User: I have two sequences and want to learn what makes the second a better binder for the first. The target is a disease resistance family protein from Malvaceae, possibly only one domain of it: MRGPNIVVSTLCNKCLKLGLRAFNGKKMVCSAECFPKLDSLTLLGLFYLEEWKVDEGAMPTLRHLEIENCRKLKMLPDGLRFITTLRYLKIERMPMAFQDKLVEGGEDFYKVQHVPSIILPTVYLSYDP
The binder is a nanobody of 113 residues, the first working design: EVQLVESGGGVVQPGGSLRLSCVASRITVSGRPNAWYRQTPGNQRDWLATILTDGSTNYADSVKGRFTVSRDNAKNTVYLQMNSLRPEDTALYYCRDLNEGYWGQGTLVTVSS

Backbone model:
């Protein structure tokens, strides 16, 4: 049913980009041992995604995560706290409530506090009169 | 350039209170999360309190119930009300914009018996 105009790129066995209509479910589950060699994951415009679950042991070599324009995704999965290889997290075009959870003192911070580089969109430009 | 300027620090007796202010220029304090940190010599800065974009607040266990973060959007200012101060609260206190990561220069609080 769904699938045309999918922005899905598997550039190698280490890189995955899920875009537009690549996943049409409300819940995505990454089970233990899934994507054992994956270094880079991009979630782009997964318009129906509301819940993402990551089990302990999933994506054990993941280094780079980007999430953009997944408007219904409410929170990061708890299991990201186990992905100690993660070095870079970028959030773009997500609801402000989602972003606030990721700052120090936010309810999702413990899931990603081990990540050295977390990139959130700049809001200071919207202040500049 | 963006500036965050803390004030209100000083010397206070144990059990006393202080209110710290952080005045922002070139960014707003509304529409983004803001936080307070403190630092003692030779240590990393410790997170104390966050006020989120929607105005909800969260606190480190060491200050919960004693410290309150708030913000006055009209004055473009973030506050830290510190009550029941203890000698271990002695530190340099910083405010921080959590969207871009800007830091203030710090204001010194000394609690001495």
């Amino acid at each position: 049913m769904r699938g045309p105009n999918i922005v899905v790129s598997t550039l190698c066995n280490k890189c995955l980009k899920l875009g537009l209509r690549a996943f049409n479910g409300k819940k995505m589950v990454c089970s233990a041992e899934c994507f054992p060699k994956l270094d880079s994951l991009t979630l782009l415009g997964l318009f129906y995604l509301e819940e993402w679950k990551v089990d302990e042991g999933a994506m054990p070599t993941l280094r780079h995560l980007e999430i953009e324009n997944c408007r219904k995704l409410k929170m990061l999965p708890d299991g990201l706290r186990f992905i100690t290889t993660l070095r870079y997290l970028k959030i773009e075009r997500m609801p402000m409530a989602f972003q606030d959870k990721l700052v120090e003192g936010g309810e999702d911070f413990y899931k990603v506090q081990h990540v050295p580089s977390i990139i959130l969109p700049t809001v200071y430009l919207s202040y500049d009169p | 350039e963006v500036q965050l300027v803390e004030s209100g620090g000083g010397v206070v007796q144990p059990g006393g209170s202080l209110r710290l202010s952080c005045v922002a220029s070139r960014i707003t304090v509304s529409g983004r999360p803001n936080a307070w940190y403190r630092q003692t010599p030779g240590n990393q800065r410790d997170w104390l309190a966050t006020i989120l974009t929607d105005g909800s607040t969260n606190y480190a266990d060491s200050v919960k119930g004693r410290f309150t973060v708030s913000r006055d959007n009209a004055k473009n200012t973030v506050y830290l009300q510190m009550n029941s101060l203890r000698p271990e609260d002695t530190a340099l206190y910083y405010c921080r914009d959590l969207n871009e990561g800007y830091w203030g220069q710090g204001t010194l609080v000394t609690v001495s018996s």
Where does the nanobody sit?

Model: On a target surface built from helix residues M96, Q99 and D100, strand residues I118 and I119, and the loops V103 to G105 and L120 to P129. Nanobody residues are numbered sequentially along the chain. In the starting model, CDR1 covers V123 with R32 and V103 with P33. In CDR2, T50 hydrogen-bonds to the backbone of E104, L52 rests against D100, and T53 holds D100 and touches M96. In CDR3, L98 meets V103, N99 reaches the backbone of P121, and E100 bonds to T122. Framework residues Y37 and W47 cover E104. The structures and the binding outcomes here are all computed estimates; none has been measured.

User: Start with N99I. What does N99 do, and what happens when it changes?

Model: N99's side chain hydrogen-bonds to the backbone of target P121. The mutation swaps a polar side chain for a greasy one. The mutant ranks better, so I99 joins the working design. I99 now sits against Q99 of the target, while the bond to P121 is gone and nanobody E100 loses its bond to T122. The contacts alone don't explain the gain.

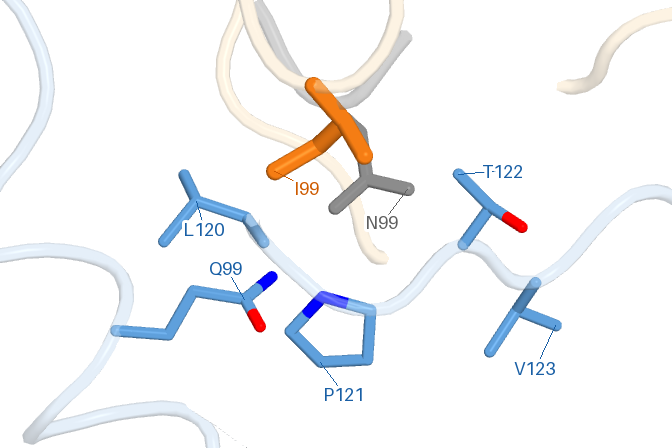
Close-up of N99I, with the old side chain in gray, the new one in orange and target residues Q99, L120, P121, T122 and V123 in blue. Here and below, any dashes link polar atoms that lie close in one sampled model; only those that persist from model to model count as bonds in the text.

User: Next, T28V, L52P and I99L together?

Model: T28 touches target L125, L52 lies against D100, and I99 meets Q99. The combination is predicted to be strongly damaging, and the working design stays as it is. The model gives no dependable pose, so there are no new contacts to read. Proline restricts the backbone, which may disturb CDR2, but the three mutations can't be separated.

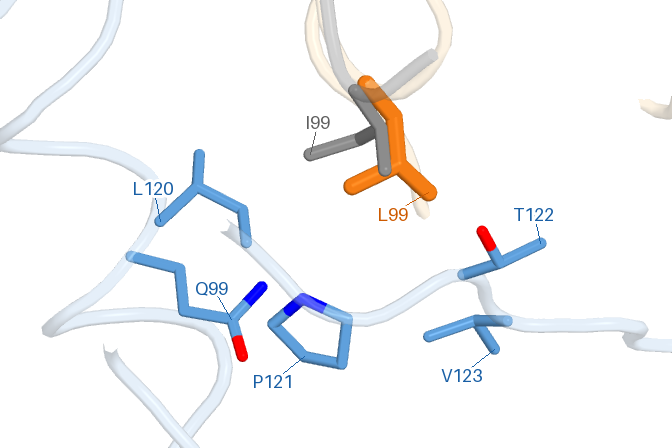
Close-up of I99L near target residues Q99, L120, P121, T122 and V123.

User: What about R32L, P33D and L98S?

Model: R32's side chain bonds to the backbone of V123, while P33 and L98 both rest on V103. Predicted affinity decreases sharply, and the mutant is dropped. No trustworthy bound arrangement emerges. One likely problem is charge: D33 brings an acid close to the target's own acids, D100 and E104.

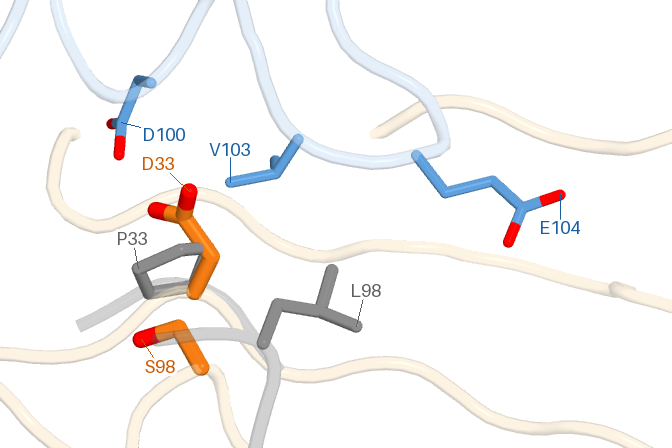
Close-up of L98S and P33D, laid onto the earlier design's pose, near target residues D100, V103 and E104.

User: Then P33H with T53S. Serine keeps the hydroxyl, so is that a mild change?

Model: It looks mild on paper. T53 touches M96 and hydrogen-bonds to D100 through both its backbone and its side chain; P33 covers V103. Yet this mutant ranks far worse, and the working design is unchanged. The interface is not modelled reliably enough to show why. Serine does lack threonine's methyl group, which may matter beside M96, though H33 could equally be to blame.

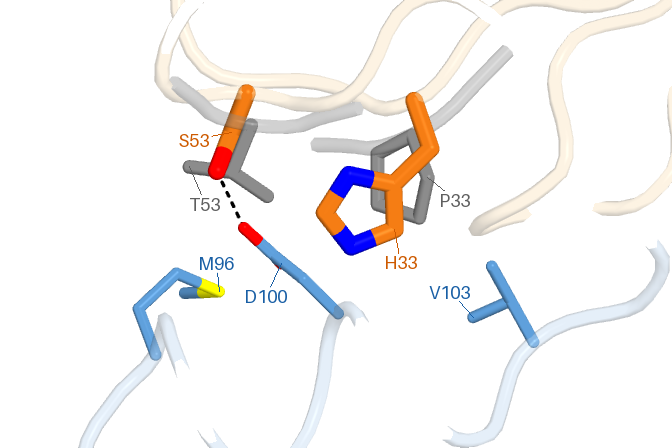
Close-up of P33H and T53S near target residues M96, D100 and V103.

User: Try larger greasy groups: R32L, P33I and L98W?

Model: The old residues are R32, bonded to the V123 backbone, and P33 and L98, both on V103. The set is expected to hurt badly, so it isn't kept. Again the prediction settles on no clear pose. L32 is nonpolar and cannot replace the side-chain hydrogen bond of R32, a plausible part of the loss.

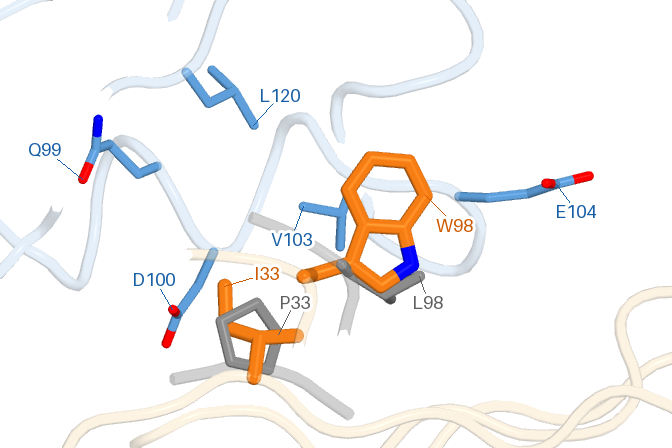
Close-up of L98W and P33I near target residues Q99, D100, V103, E104 and L120.

User: D100 is acidic. Could P33R, paired with T53Q, exploit that?

Model: The idea is reasonable on charge. P33 only covers V103, and T53 already bonds to D100 and touches M96. Even so, predicted affinity falls by a large margin, and the working design stands. With no firm pose, the contacts can't say why; the longer Q53 may fit poorly where T53 was.

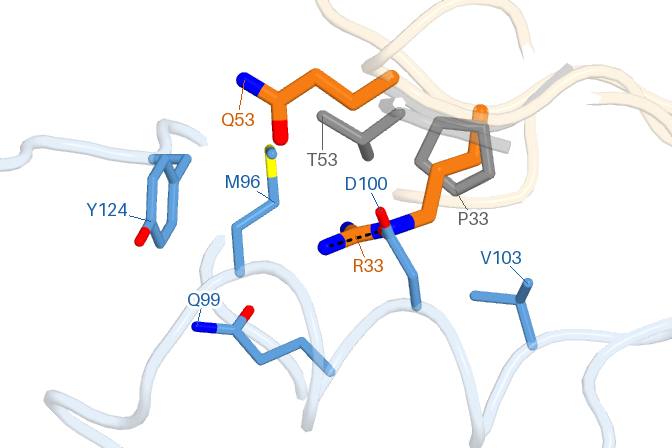
Close-up of P33R and T53Q near target residues M96, Q99, D100, V103 and Y124.

User: And P33Y on its own?

Model: Here a single mutation is tested, replacing the P33 that rests on V103. It ranks worse, though not drastically, and isn't carried forward. Y33 gains a good deal: hydrogen bonds to Q99 and D100, and contact with both as well as V103. But the pose shifts, T53 loses its bonds to D100, and N58 loses its bond to the backbone of G105. The new contacts probably don't repay those losses in this setting.

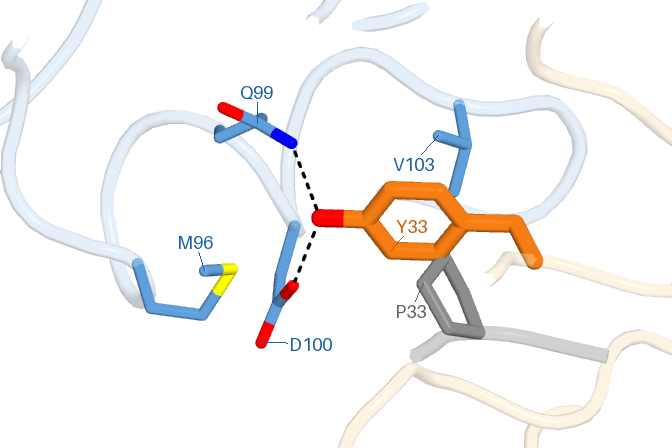
Close-up of P33Y near target residues M96, Q99, D100 and V103.

User: Now three CDR1 mutations: R26L, G31L and R32F?

Model: R26 makes only slight contact with the loop from Y124 to Y127, G31 grazes M96, and R32 bonds to the V123 backbone. The mutant is predicted to be severely damaging, so the working design remains. No credible pose is available. F32, like leucine there, has no polar group to bond with the V123 backbone, which may contribute.

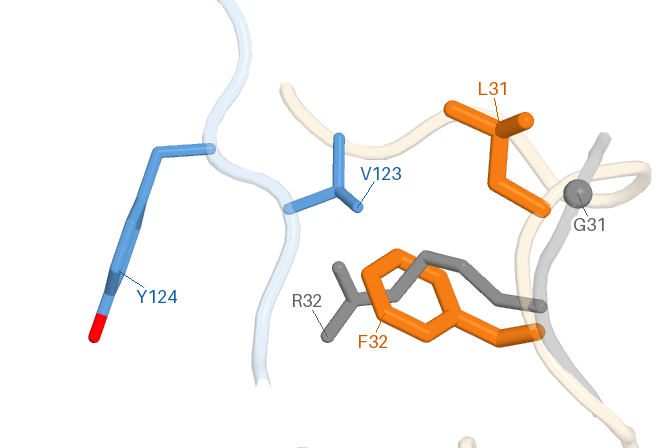
Close-up of R32F and G31L near target residues V123 and Y124.

User: What of T53I, N58K and R96E?

Model: T53 holds D100 and touches M96, N58's side chain bonds to the backbone of G105, and R96 has no steady target contact. Together the mutations are expected to hurt a great deal, and they are set aside. The new interface can't be read with confidence. I53 has no side-chain hydroxyl to bond with D100, a likely cost, but the other two changes may share the blame.

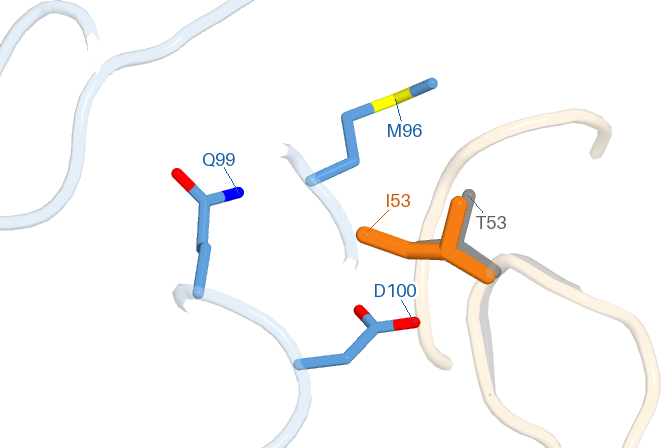
Close-up of T53I, laid onto the earlier design's pose, near target residues M96, Q99 and D100.

User: I27V, L52D and Y102F?

Model: I27 brushes L125, L52 lies against D100, and Y102 has no steady contact at this stage. This mutant ranks far worse and leaves the working design untouched. Its pose is too uncertain to interpret. The most obvious suspect is L52D, which would set one acid against another at D100.

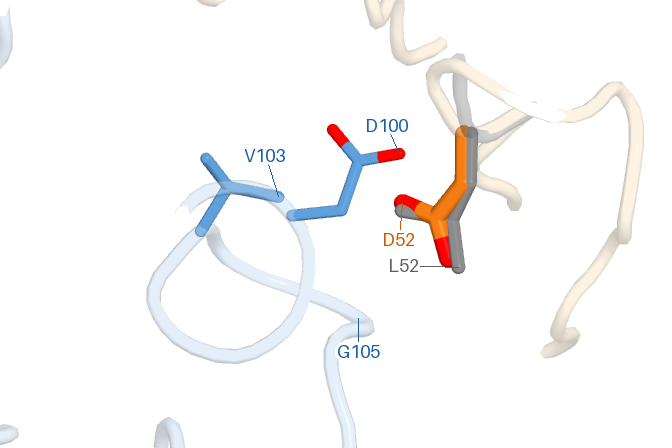
Close-up of L52D, laid onto the earlier design's pose, near target residues D100, V103 and G105.

User: Next, R32H, D54S and E100R. That changes three charged residues.

Model: R32 bonds to the V123 backbone, D54 grazes D100, and E100 touches T122. The combination is predicted to be advantageous, and all three mutations enter the working design. H32 keeps the bond to the V123 backbone and now covers T122 and V123. The backbone of S54 bonds to D100, and R100 stays on T122. R26 and T28 also gain backbone-to-backbone bonds, to L125 and V123. Removing two acids from a binder that faces D100 and E104 probably eases repulsion, but no single mutation can take the credit.

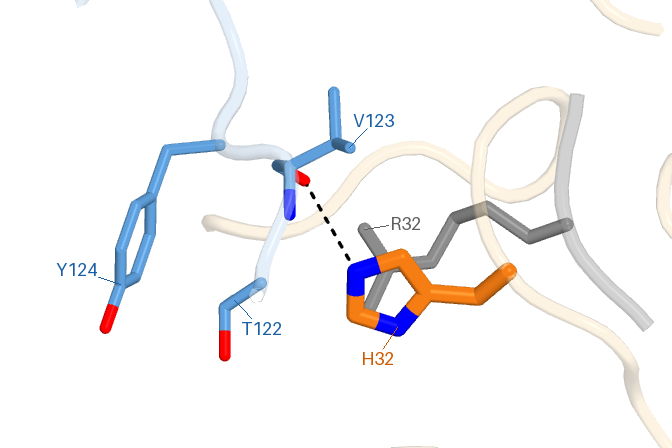
Close-up of R32H near target residues T122, V123 and Y124.

User: From there, L52I, R96N and L98F?

Model: L52 rests on D100, R96 makes faint contact with E104, and L98 covers V103. Predicted affinity decreases greatly, so the working design holds. This time the pose is readable. I52 still meets D100, and F98 covers V103 and E104, but N96 has no steady contact. Nearby, T53 leaves M96, S54 loses its backbone bond to D100, and I99 moves from L120 to T122. These local losses fit a decline, yet don't fully explain its size.

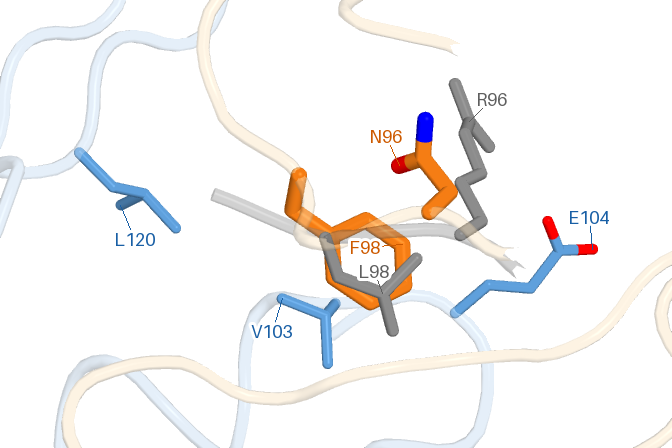
Close-up of L98F and R96N near target residues V103, E104 and L120.

User: How about T53N with I99Y?

Model: T53 touches M96 and D100 and bonds to D100 through backbone and side chain; I99 now rests on L120. The pair ranks far worse and is rejected. Y99 reaches M96, V103 and L120, so contact is not lacking. However, N53 keeps only its backbone bond to D100, and the backbone bonds from R26 to L125 and T28 to V123 disappear. The bulk of Y99 may push CDR1 out of place.

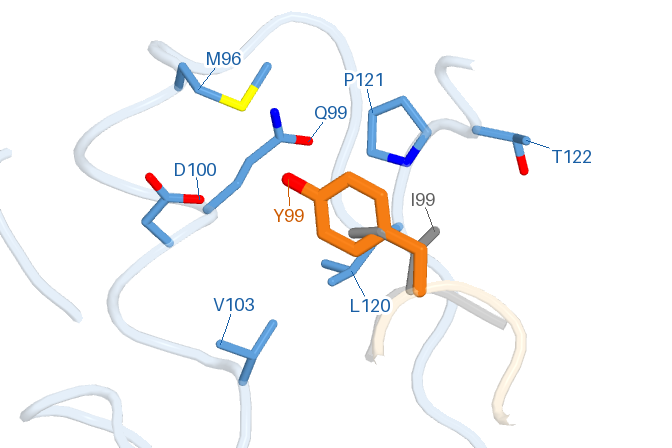
Close-up of I99Y near target residues M96, Q99, D100, V103, L120, P121 and T122.

User: P33K, T50E and S54R mix both charges. What then?

Model: P33 covers V103, T50's side chain bonds to the E104 backbone, and S54's backbone bonds to D100. The mutant is predicted to be highly damaging; the working design doesn't change. No reliable pose comes with it. E50 would face E104, so like charges may repel, and the added positive charges at 33 and 54 evidently don't rescue the combination.

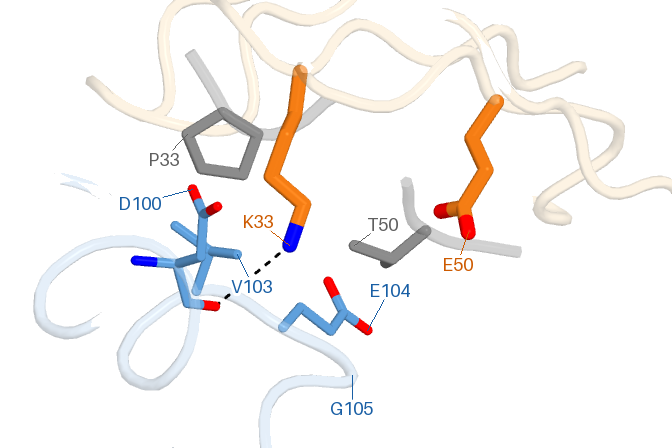
Close-up of P33K and T50E near target residues D100, V103, E104 and G105.

User: P33Y was tried alone earlier. What if it comes with I99N?

Model: In the working design, P33 rests on V103 and I99 on L120. With both mutations, predicted affinity increases by a wide margin, and the pair is carried forward. Y33 bonds to Q99 and D100, including the D100 backbone, and covers Q99, D100, V103 and L120. N99 bonds backbone to backbone with L120, and its side chain bonds to the P121 backbone. V2, I27 and T28 gain contacts with Y124, T122 and V123. T53 loses its hold on D100, which Y33 probably makes up for with its aromatic ring and hydroxyl. Since P33Y alone ranked worse in an earlier background, the gain seems to depend on its surroundings.

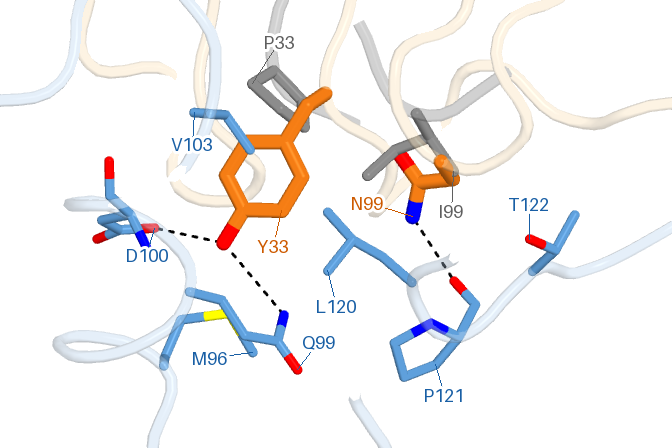
Close-up of P33Y and I99N near target residues M96, Q99, D100, V103, L120, P121 and T122.

User: Now T50R, R100T and Y102G?

Model: T50 bonds to the E104 backbone. R100 touches I119 and T122 and bonds to Y124, which Y102 also bonds to and covers. This mutant ranks worse, so the working design is retained. R50 does well by itself, bonding to the backbones of D100, V103 and E104. But T100 keeps only T122, and G102 has no side chain with which to hold Y124. Losing that grip on Y124 likely outweighs what R50 adds.

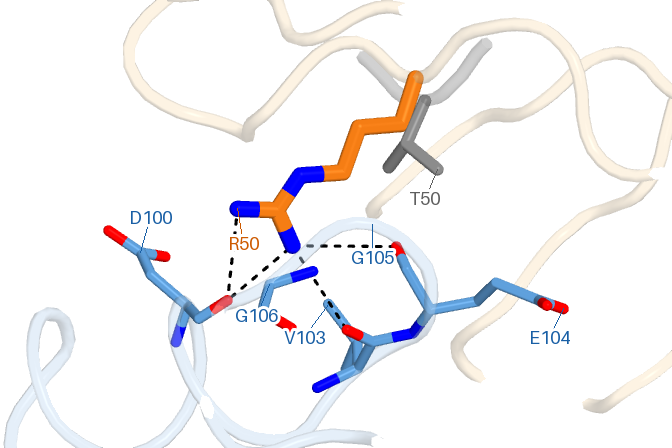
Close-up of T50R near target residues D100, V103, E104, G105 and G106.

User: L52R, L98V and N99Y?

Model: L52 rests on D100, L98 makes light contact around V103 and L120, and N99 bonds to L120 and P121. The set is expected to hurt severely and is not adopted. There is no dependable pose to examine. Y99 is much bulkier than asparagine and may not fit the same space, though R52 and V98 could also contribute.

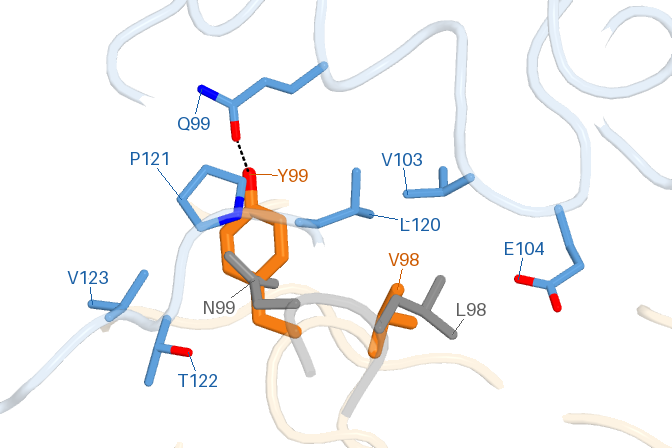
Close-up of N99Y and L98V near target residues Q99, V103, E104, L120, P121, T122 and V123.

User: And L52Y with R100K, which keeps the positive charge?

Model: L52 rests on D100; R100 touches I119 and T122 and bonds to Y124. Predicted affinity decreases, and the working design stays. Y52 covers D100 and V103, K100 keeps I119 and the bond to Y124, and N58 regains its bond to the G105 backbone. Against that, K100 leaves T122 and Y33 loses its bond to Q99. The larger Y52 may crowd Y33, but the contacts are too evenly balanced to be sure.

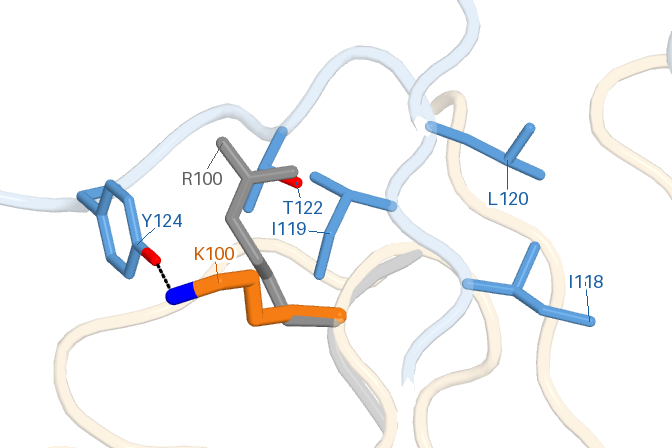
Close-up of R100K near target residues I118, I119, L120, T122 and Y124.

User: So which design comes out on top?

Model: The one made by P33Y with I99N, on top of R32H, D54S and E100R. Position 99 is back to its original asparagine, so four residues differ from the start. It is predicted to bind far better than the starting design, with a confidently modelled interface. Its sequence is: EVQLVESGGGVVQPGGSLRLSCVASRITVSGHYNAWYRQTPGNQRDWLATILTSGSTNYADSVKGRFTVSRDNAKNTVYLQMNSLRPEDTALYYCRDLNRGYWGQGTLVTVSS

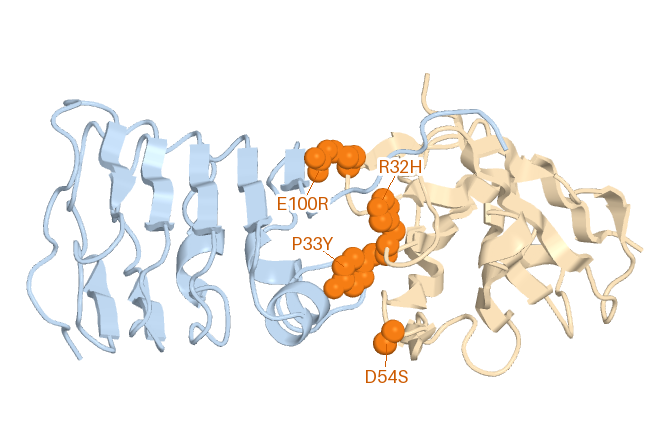
The whole final complex, with the target in pale blue, the binder in pale orange and the side chains that differ from the start as orange spheres.

User: What does this target want from a binder?

Model: The predictions favor a polar, well-fitted surface with little negative charge. At 33, they favor tyrosine, which can reach Q99, D100, V103 and L120, but only in the right setting: it ranked worse alone and far better alongside N99. At 99, asparagine works with Y33, holding L120 and P121. Isoleucine helped earlier, while mutants with leucine or tyrosine there ranked far worse.

At 32, a side chain able to bond to the V123 backbone looks best. Histidine and arginine both do so, whereas every set containing leucine or phenylalanine failed. At 100, arginine suits I119, T122 and Y124; sets with threonine or lysine ranked worse. Y102 adds a second hold on Y124, and both sets that changed it lost ground.

In CDR2, keep T50 for the E104 backbone, L52 against D100 and T53 against M96. Every set that altered one of these ranked worse, although none tested them singly. L98 deserves the same caution.

Avoid adding acids near D100 and E104: each set that did so was predicted to do far worse. Positive charge is no cure-all either, as the sets with arginine or lysine at 33 show. Finally, judge a new contact by what it displaces. Several mutants gained contacts and still ranked worse, and only N99I and P33Y were tested alone, so most of these lessons concern combinations.